How does a protein get a grip on a surface made mostly of charged and polar side chains? Such groups are already well served by water, and a binder must replace what it displaces with well-placed partners of its own. That is the problem posed by this largely helical site on the large ribosomal subunit protein uL29, from an unclassified Chloroflexota bacterium, where acids, bases and glutamines lie among a few leucines.

The target sequence is: MARKSKQRVDELRGLSDQDLAKELEETYRQIFTARLQLSTRQLANTSLARQTRRQLARIKTIQRERELAALHQAAAGDES

The binder is a nanobody, and it starts as: QVQLVESGGGLAQAGGSLRLSCAASGRTDSIRTMAWFRQPPGKEREFVAAGRWDGSKTYYADSVKGRFTISRDNAKNTVYLQMNSLKPEDTAVYYCAATRFLSLTNEELYLYWGQGTQVTVSS

A model of the two together, with the target as the first chain:
């Protein structure tokens, strides 16, 4: 486990659902921009493109975890 | 599309203070986060402080917490780093950076960078 990767995940886990959704939207926007830059052979920041895709994966994983946690809490509440 | 210009660096004595400025110009309406990074001599660049553009959150590296303060002036599109109780270990080139992301500490998501300003703290 890389120390920086864990730090970046932990930072995202500190975002509200609303802020995480905003971050996701910006991440998609940047991925689209990078695709356009590469297809037109502009000098693209390939490091930024790669890190943006990594950020997308982190965000999606956290959103999935929150969805599962919400489902488990709803089921546990029904059992009270 | 965003230009960042640092100023205010220089020489200080240990225990002294400096205030760095970072003026942003261009398409600044998309900026969500501004930060300061520094590169000490012979070391990798490291995170110092970050703040959201709207002022809602700030974050500091442990090594500067309590000594450094990030702030901003909306009218001037300028971010500041007030550096108090300076130590020789604070000697570095300080960089201002900006991003459209909310992320605070992930250097790789910062889109715009200044050229840097030297801070030297003598004992």
């Amino acid at each position: 486990m890389a120390r920086k990767s864990k730090q970046r995940v932990d930072e995202l886990r500190g975002l509200s659902d609303q802020d995480l959704a905003k971050e996701l939207e910006e991440t998609y926007r940047q991925i689209f921009t990078a695709r356009l830059q590469l297809s037109t052979r502009q000098l693209a920041n390939t490091s930024l493109a790669r890190q943006t895709r990594r950020q997308l994966a982190r965000i999606k994983t956290i959103q999935r975890e929150r969805e599962l946690a919400a489902l488990h809490q709803a089921a546990a509440g029904d059992e009270s | 599309q965003v230009q960042l210009v640092e100023s205010g660096g220089g020489l200080a004595q240990a225990g002294g203070s400096l205030r760095l400025s970072c003026a942003a110009s261009g398409r600044t309406d998309s900026i969500r986060t501004m930060a300061w990074f520094r590169q000490p001599p012979g070391k990798e660049r490291e995170f110092v402080a970050a703040g959201r553009w709207d002022g809602s959150k700030t974050y500091y590296a442990d090594s500067v917490k309590g000594r450094f303060t990030i702030s901003r002036d909306n009218a001037k599109n300028t971010v500041y780093l007030q550096m108090n109780s300076l130590k020789p270990e604070d000697t570095a080139v300080y960089y201002c950076a900006a991003t459209r992301f909310l992320s605070l500490t992930n250097e790789e998501l910062y889109l715009y960078w200044g050229q840097g300003t030297q801070v030297t703290v003598s004992s």

Residues are numbered sequentially along each chain, not by an antibody scheme. Every structure and verdict here comes from prediction, and no affinity has been measured.

At the start, the binder's CDR3 loop makes nearly all the contacts, with residues from Arg100 to Leu111 spread across the target's helices. From CDR2, Arg52 adds a salt bridge to the target's Asp19. This design is our first baseline, and each mutant is compared with the best design up to that point.

What happens when L102H puts a histidine into the binder's CDR3? The modelled interface deteriorates. Leu102 packs against the target's Asp19 and hydrogen-bonds through its backbone to Glu23. Histidine keeps that bond, adds another to Glu23, and packs on the target's Leu15, Lys22 and Glu23 instead of Asp19. The extra contacts bring no benefit, perhaps because a polar ring costs more to take out of water than leucine does.

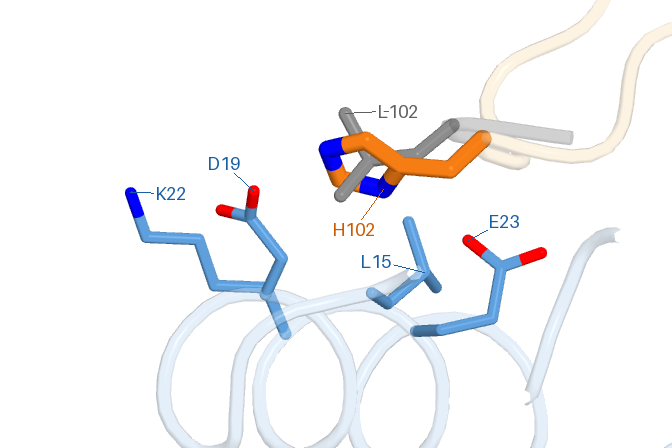
L102H beside the target's Leu15, Asp19, Lys22 and Glu23, with the old side chain in gray, the new one in orange and target residues in blue. Throughout, dashed lines are the polar contacts of just the one model drawn; the text counts only contacts that most of the models share.

How does the same ring fare one position along, in S103H? This mutant is predicted to bind more weakly. The binder's Ser103 links two target acids, hydrogen-bonding to Glu11 and, through its backbone, to Glu23. Histidine keeps both links and adds packing on the target's Arg8 and Glu11. The contacts offer no clear explanation, though a rigid ring may be awkward to accommodate here.

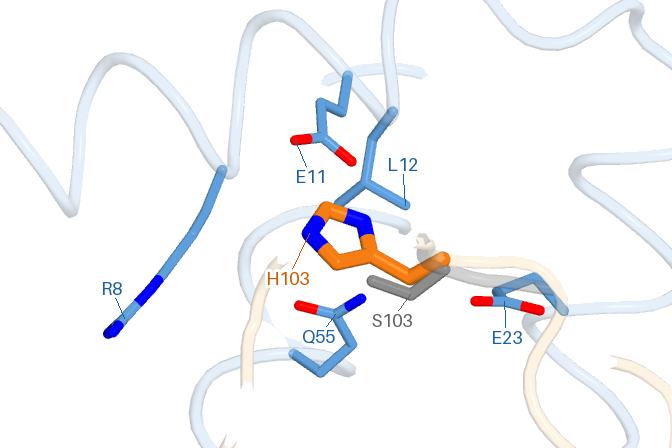
S103H with the target's Arg8, Glu11, Leu12, Glu23 and Gln55.

What does removing a CDR3 charge with E108Q do? The modelled interface holds about level. The binder's Glu108 forms a salt bridge with the target's Arg8, and both hydrogen-bonds to and packs on Gln51. Glutamine retains only the packing. Elsewhere, the binder's Arg52 loses its bridge to Asp19, and Arg100 its hydrogen bond to the target's Gln30. These polar contacts apparently contribute little on balance, as is common where water competes for them. The baseline keeps Glu108.

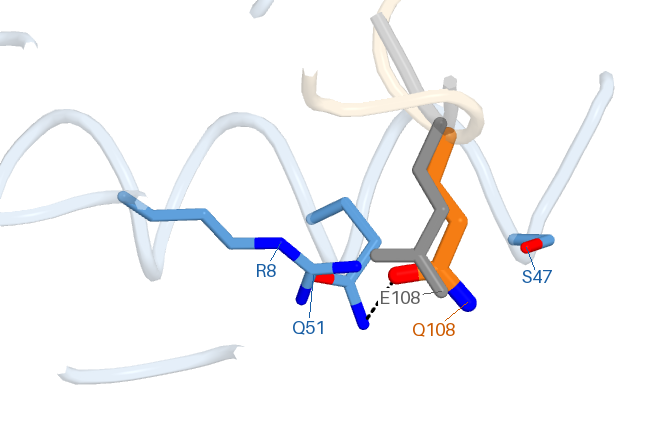
E108Q with the target's Arg8, Ser47 and Gln51.

Suppose the binder's Leu102 becomes an amide of similar size: what comes of L102N? The modelled interface deteriorates sharply. Where leucine lay against the target's Asp19 and made a backbone bond to Glu23, the mutant has no reliable placement, so no new contacts can be described. Taken with histidine, this suggests that the position prefers a nonpolar side chain despite its charged neighbours.

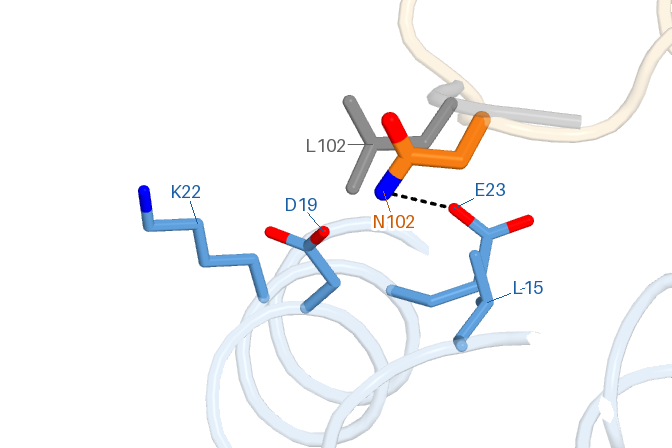
L102N with the target's Leu15, Asp19, Lys22 and Glu23.

What about L109I, which only moves a branch within a CDR3 side chain? The prediction is for weaker binding. The binder's Leu109 packs against the target's Gln55, whereas isoleucine merely grazes Leu48, Thr52 and Gln55. The bridge from the binder's Arg52 to Asp19 also disappears. Isoleucine branches next to the backbone, so it may fit this spot less comfortably even though it is just as greasy.

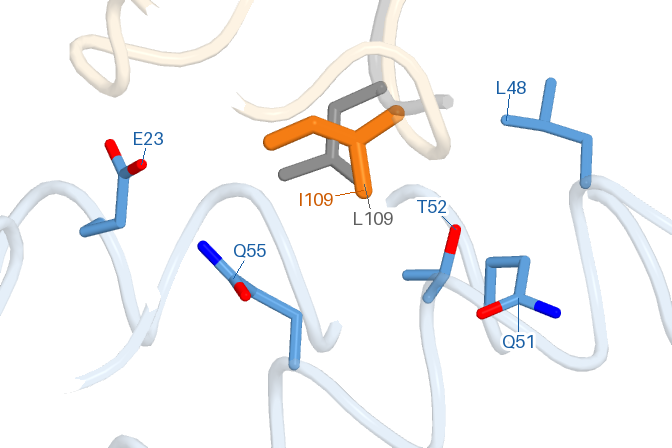
L109I with the target's Glu23, Leu48, Gln51, Thr52 and Gln55.

How does the loop respond when N106L replaces an amide with a hydrocarbon? The modelled interface gets worse. The binder's Asn106 both hydrogen-bonds to the target's Arg8 and packs against it, while the leucine mutant cannot be positioned with confidence. Leucine has nothing with which to accept a hydrogen bond from arginine, which is a plausible cause.

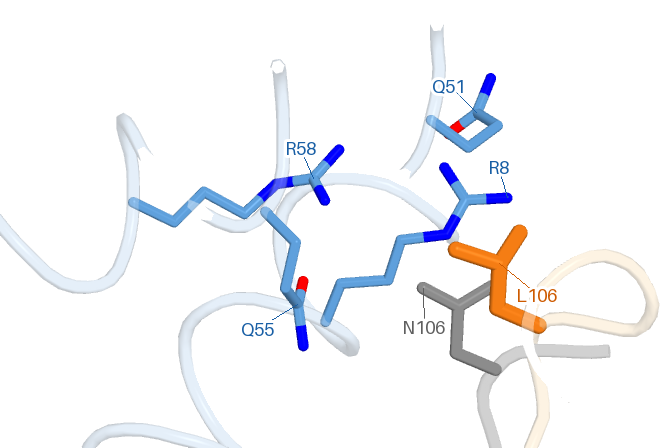
N106L with the target's Arg8, Gln51, Gln55 and Arg58.

And if N106G takes that side chain away altogether? This mutant, too, is predicted to bind more weakly. Glycine only brushes the target's Arg8, without asparagine's hydrogen bond or packing. The binder's Leu102 gains contact with the target's Leu15, but its Arg52 loses the bridge to Asp19. Asparagine seems to supply a useful contact, and glycine may also loosen the loop.

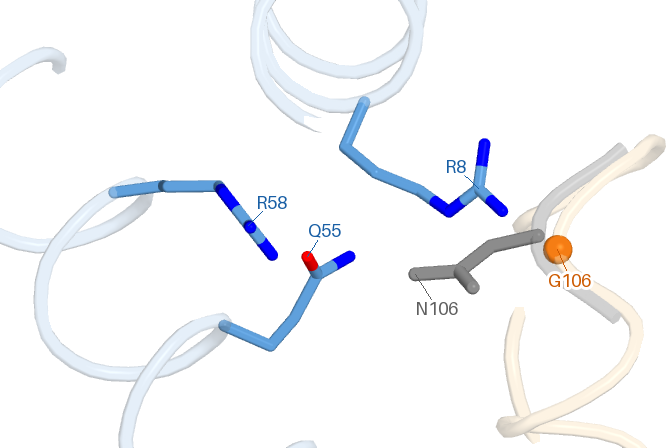
N106G with the target's Arg8, Gln55 and Arg58.

What difference does one methyl group make in S103T? The modelled interface improves. Threonine makes the same bonds as the binder's serine, to the target's Glu11 and through the backbone to Glu23, while the binder's Thr105 gives up its packing on Glu11. No added contact accounts for the gain. One possibility is that threonine's branch steadies the loop while preserving the hydroxyl. S103T is carried forward into the baseline.

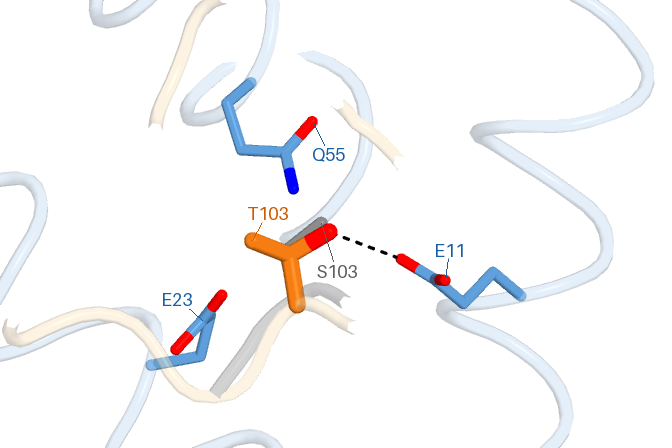
S103T with the target's Glu11, Glu23 and Gln55.

Turning to CDR2, what follows from reversing a charge with R52E? Predicted binding becomes much weaker. In the current baseline the binder's Arg52 makes only glancing contact with the target's Leu15 and Asp19, yet the glutamate mutant finds no dependable pose. Charges act over a distance, so repulsion from Asp19 is a likely reason, even where the original contact is light.

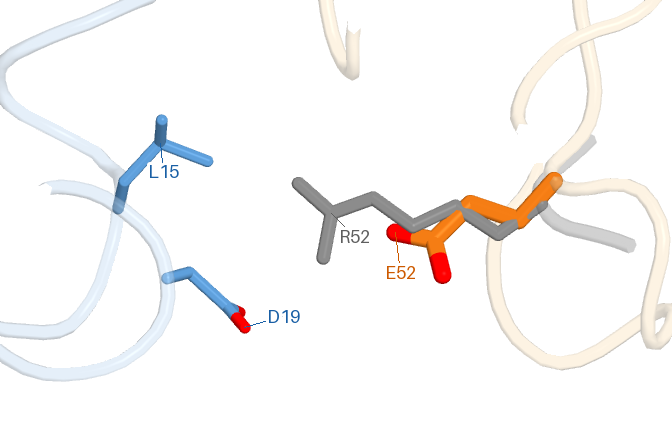
R52E with the target's Leu15 and Asp19.

Where does T103R, with its long, positively charged side chain, leave the design? The modelled interface deteriorates. In place of threonine's hydrogen bond to the target's Glu11, arginine forms a salt bridge. It keeps the backbone bond to Glu23, hydrogen-bonds to Gln55 and the backbone of Arg8, and packs on the target's Glu11, Leu12, Glu23 and Gln55.

Its neighbours change as well. The binder's Asn106 gains a bond to the target's Gln51, but Glu108 loses its bridge to Arg8 and Leu109 its packing on Gln55. Those losses are tolerated in some settings, so the cost may lie in confining so large a charged group.

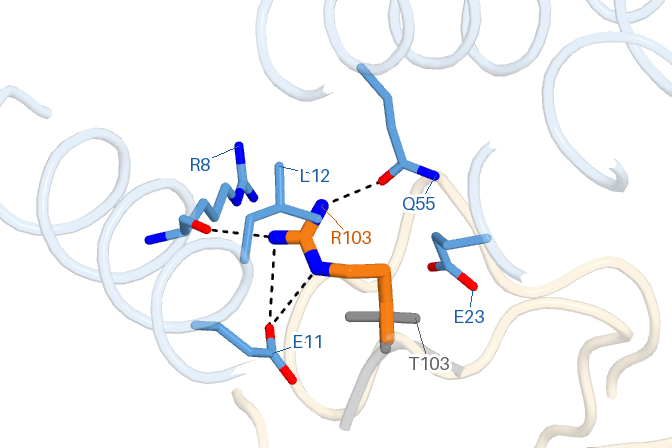
T103R with the target's Arg8, Glu11, Leu12, Glu23 and Gln55.

What does an acid do in the middle of CDR3, as in N106E? The modelled interface suffers a large decline. Asparagine's hydrogen bond and packing with the target's Arg8 give way to a complex too uncertain to interpret. A salt bridge might seem natural here, but an opposite charge nearby does not guarantee a workable geometry.

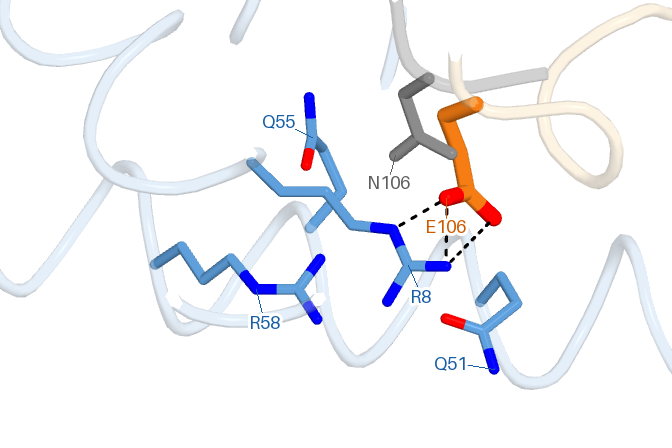
N106E with the target's Arg8, Gln51, Gln55 and Arg58.

How about N106D, an acid with almost the shape of asparagine? It is predicted to bind far more weakly. Again there is no trustworthy pose to compare with asparagine's hold on the target's Arg8. Since both acids fare badly, charge is a likelier culprit than length, perhaps because the target's Glu11 and the binder's own Glu108 are nearby. With leucine and glycine also losing ground, a neutral polar group seems to suit this position.

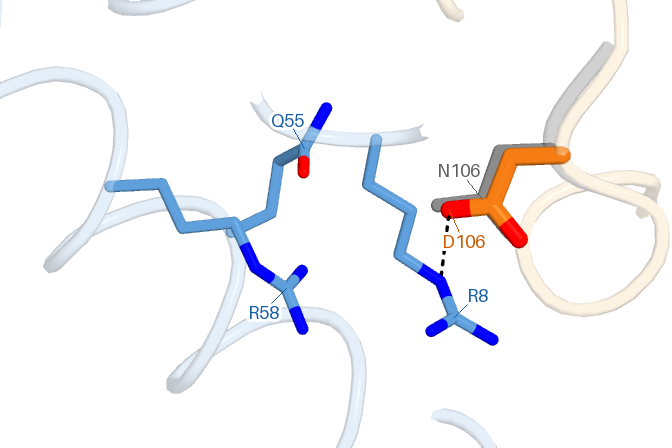
N106D with the target's Arg8, Gln55 and Arg58.

What is the effect of bringing in the largest side chain with T103W? The modelled interface deteriorates badly. The binder's Thr103 bonds to the target's Glu11 and Glu23, whereas the tryptophan mutant settles into no convincing arrangement. A broad, rigid ring probably lacks room here, a reading that also fits the milder setback with histidine.

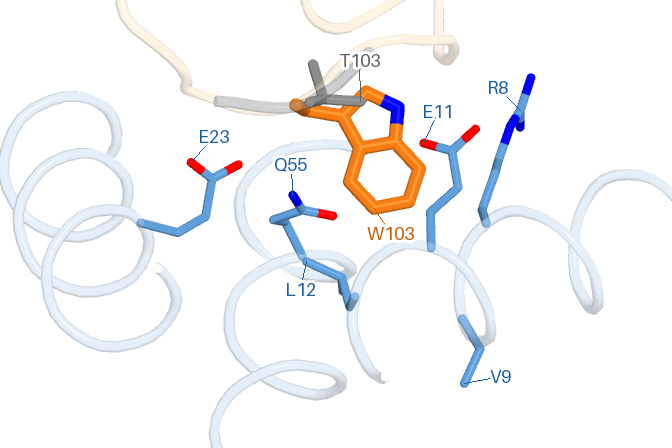
T103W with the target's Arg8, Val9, Glu11, Leu12, Glu23 and Gln55.

And a flexible, neutral side chain there, in T103Q? Predicted binding is essentially unchanged. Glutamine drops threonine's bond to the target's Glu11, keeps the backbone bond to Glu23, packs on Leu12 and hydrogen-bonds to Gln55. The binder's Thr105 regains packing on Glu11, while Leu109 loses it on Gln55. The exchanges appear to cancel, so this position can accept some length if the side chain is slender and uncharged. Thr103 stays in the baseline.

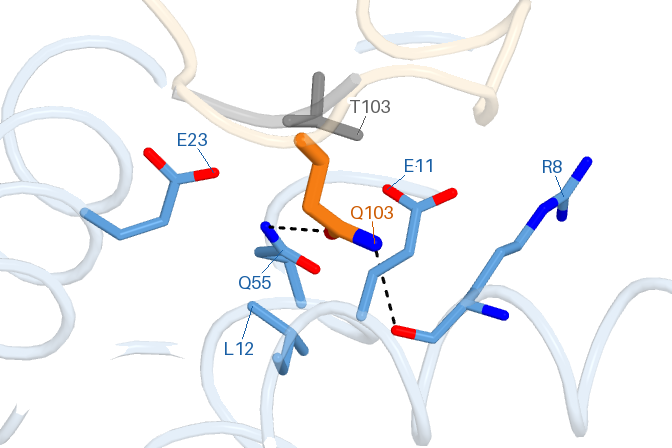
T103Q with the target's Arg8, Glu11, Leu12, Glu23 and Gln55.

What happens near the start of CDR3 when R100T swaps a long base for a short alcohol? The mutant is predicted to bind more tightly. The binder's Arg100 packs on and forms a salt bridge with the target's Glu26 and hydrogen-bonds to Gln30, but it also lies close to the target's positively charged Arg29. Threonine still packs on Glu26 and hydrogen-bonds to both Glu26 and Gln30. Keeping both partners while shedding the repulsion probably outweighs the lost bridge. R100T joins S103T in the baseline.

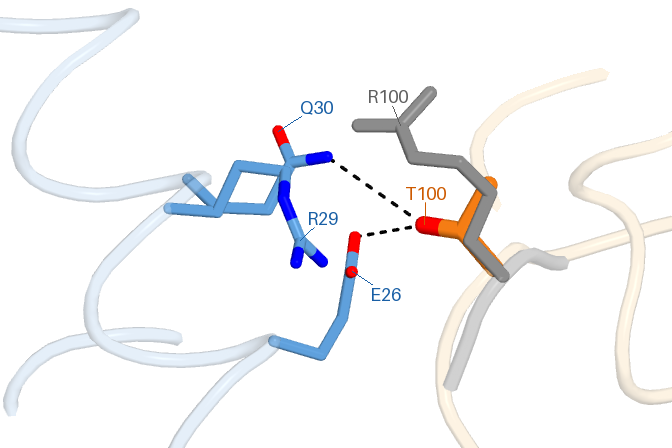
R100T with the target's Glu26, Arg29 and Gln30.

How does L109I fare now that both threonines are in place? Once more, the modelled interface deteriorates. This time leucine and isoleucine both pack on the target's Gln51 and Gln55, and the differences lie elsewhere. The binder's Leu102 loses packing on Glu23, and Thr103 trades its hydrogen bond to Glu11 for packing there and new bonds to the target's Glu23 and Gln55. Moving the branch may disturb how the whole loop sits.

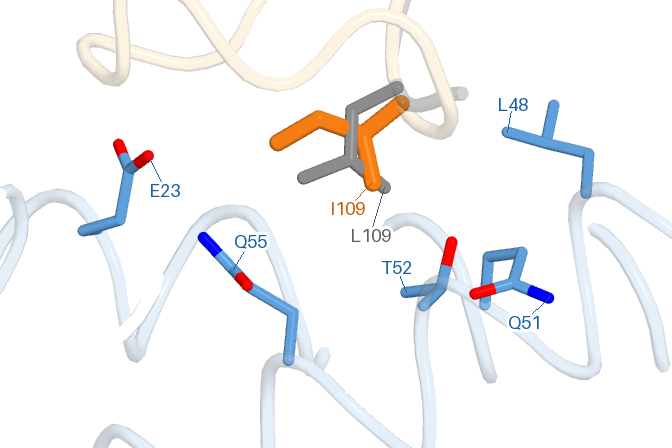
L109I on the updated baseline, with the target's Glu23, Leu48, Gln51, Thr52 and Gln55.

What does an aromatic ring do at that position, in L109Y? Binding is predicted to be far weaker. Tyrosine extends leucine's packing on the target's Gln51 and Gln55 to Leu48 and Thr52, and hydrogen-bonds to the backbone of Gln51. However, the binder's Asn106 loses its bond to the target's Arg8. The larger ring may make its contacts at the expense of the neighbouring loop, another sign that leucine's shape matters.

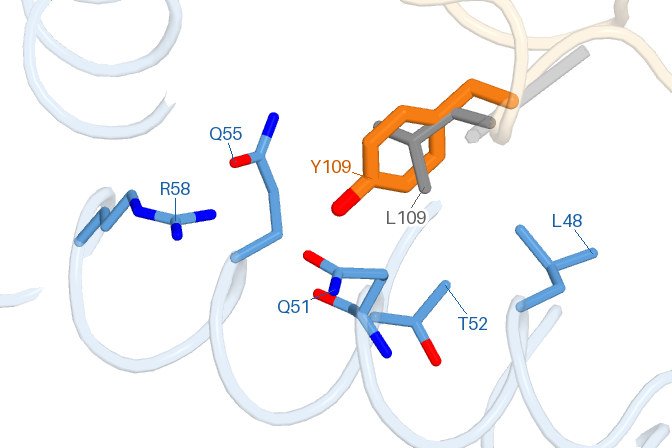
L109Y with the target's Leu48, Gln51, Thr52, Gln55 and Arg58.

How does tyrosine behave at the binder's Leu102, in L102Y? The modelled interface loses ground. Tyrosine preserves leucine's packing on the target's Asp19 and Glu23 and the backbone bond to Glu23, and adds packing on Leu15 and a hydrogen bond to Asp19. Next door, though, the binder's Thr103 loses its backbone bond to Glu23. As with histidine, a ring bearing a polar group touches more of the target but seems to suit it less well.

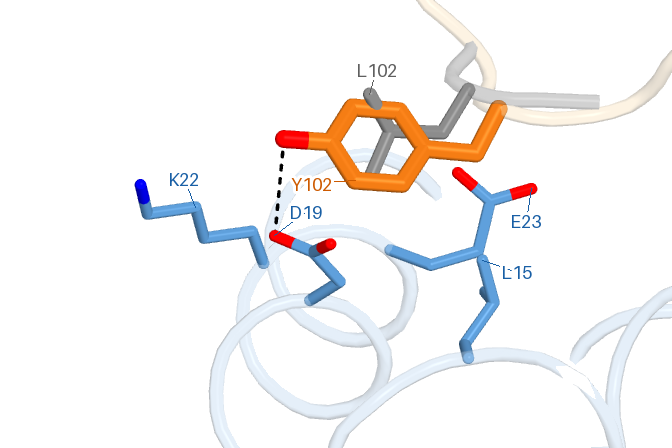
L102Y with the target's Leu15, Asp19, Lys22 and Glu23.

What comes of exchanging an acid for a hydrocarbon with E108L? The modelled interface is about as good as before. Leucine keeps the packing that the binder's Glu108 has on the target's Gln51 and gives up the salt bridge to Arg8. This agrees with the glutamine mutant, suggesting that the bridge is dispensable. The baseline is left as it is.

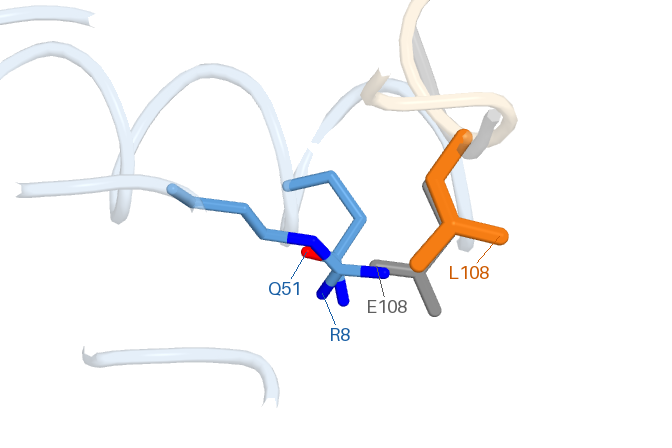
E108L with the target's Arg8 and Gln51.

The best design overall therefore carries S103T and R100T, each of which improves the modelled interface in its own step. It is predicted to bind far more tightly than the starting design, although confidence in its interface is only moderate.

Its sequence is: QVQLVESGGGLAQAGGSLRLSCAASGRTDSIRTMAWFRQPPGKEREFVAAGRWDGSKTYYADSVKGRFTISRDNAKNTVYLQMNSLKPEDTAVYYCAATTFLTLTNEELYLYWGQGTQVTVSS

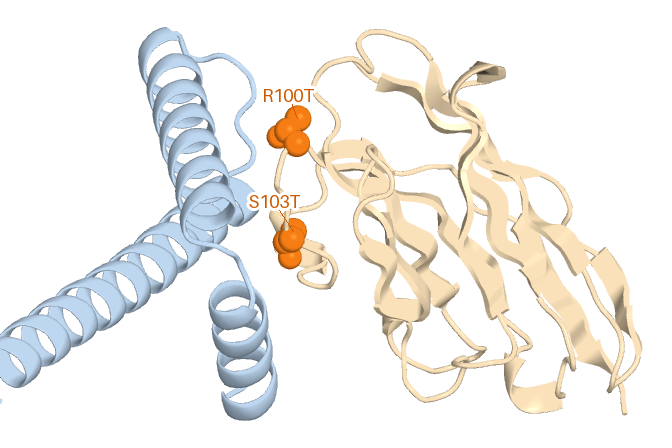
The whole final complex, with the target in pale blue, the binder in pale orange and the side chains that differ from the start as orange spheres.

So what does this target want from a binder? The predictions favor a CDR3 that meets its charges with compact, neutral hydrogen-bonding groups. The binder's Thr100 serves the target's Glu26 and Gln30 without setting a positive charge beside Arg29. Thr103 links the target's Glu11 and Glu23, with glutamine a comparable alternative, and Asn106 engages Arg8.

For packing, the predictions favor leucine at binder positions 102, against the target's Asp19 and Glu23, and 109, against Gln51 and Gln55. The binder's Phe101 lies across the target's Glu23, Glu26, Thr27 and Gln30, Leu104 and Thr105 hydrogen-bond to Glu11, and Leu111 rests on Leu48, though none of these binder residues is tested by an edit. Arg52 pairs with the target's Asp19, while binder position 108 accepts glutamate, glutamine or leucine.

The predictions argue against acids at binder positions 52 and 106, leucine or glycine at 106, rings or arginine at 103, polar replacements at 102, and isoleucine or tyrosine at 109. On this surface they favor side chains that fit their place and leave neighbouring contacts intact over those that simply touch more of the target.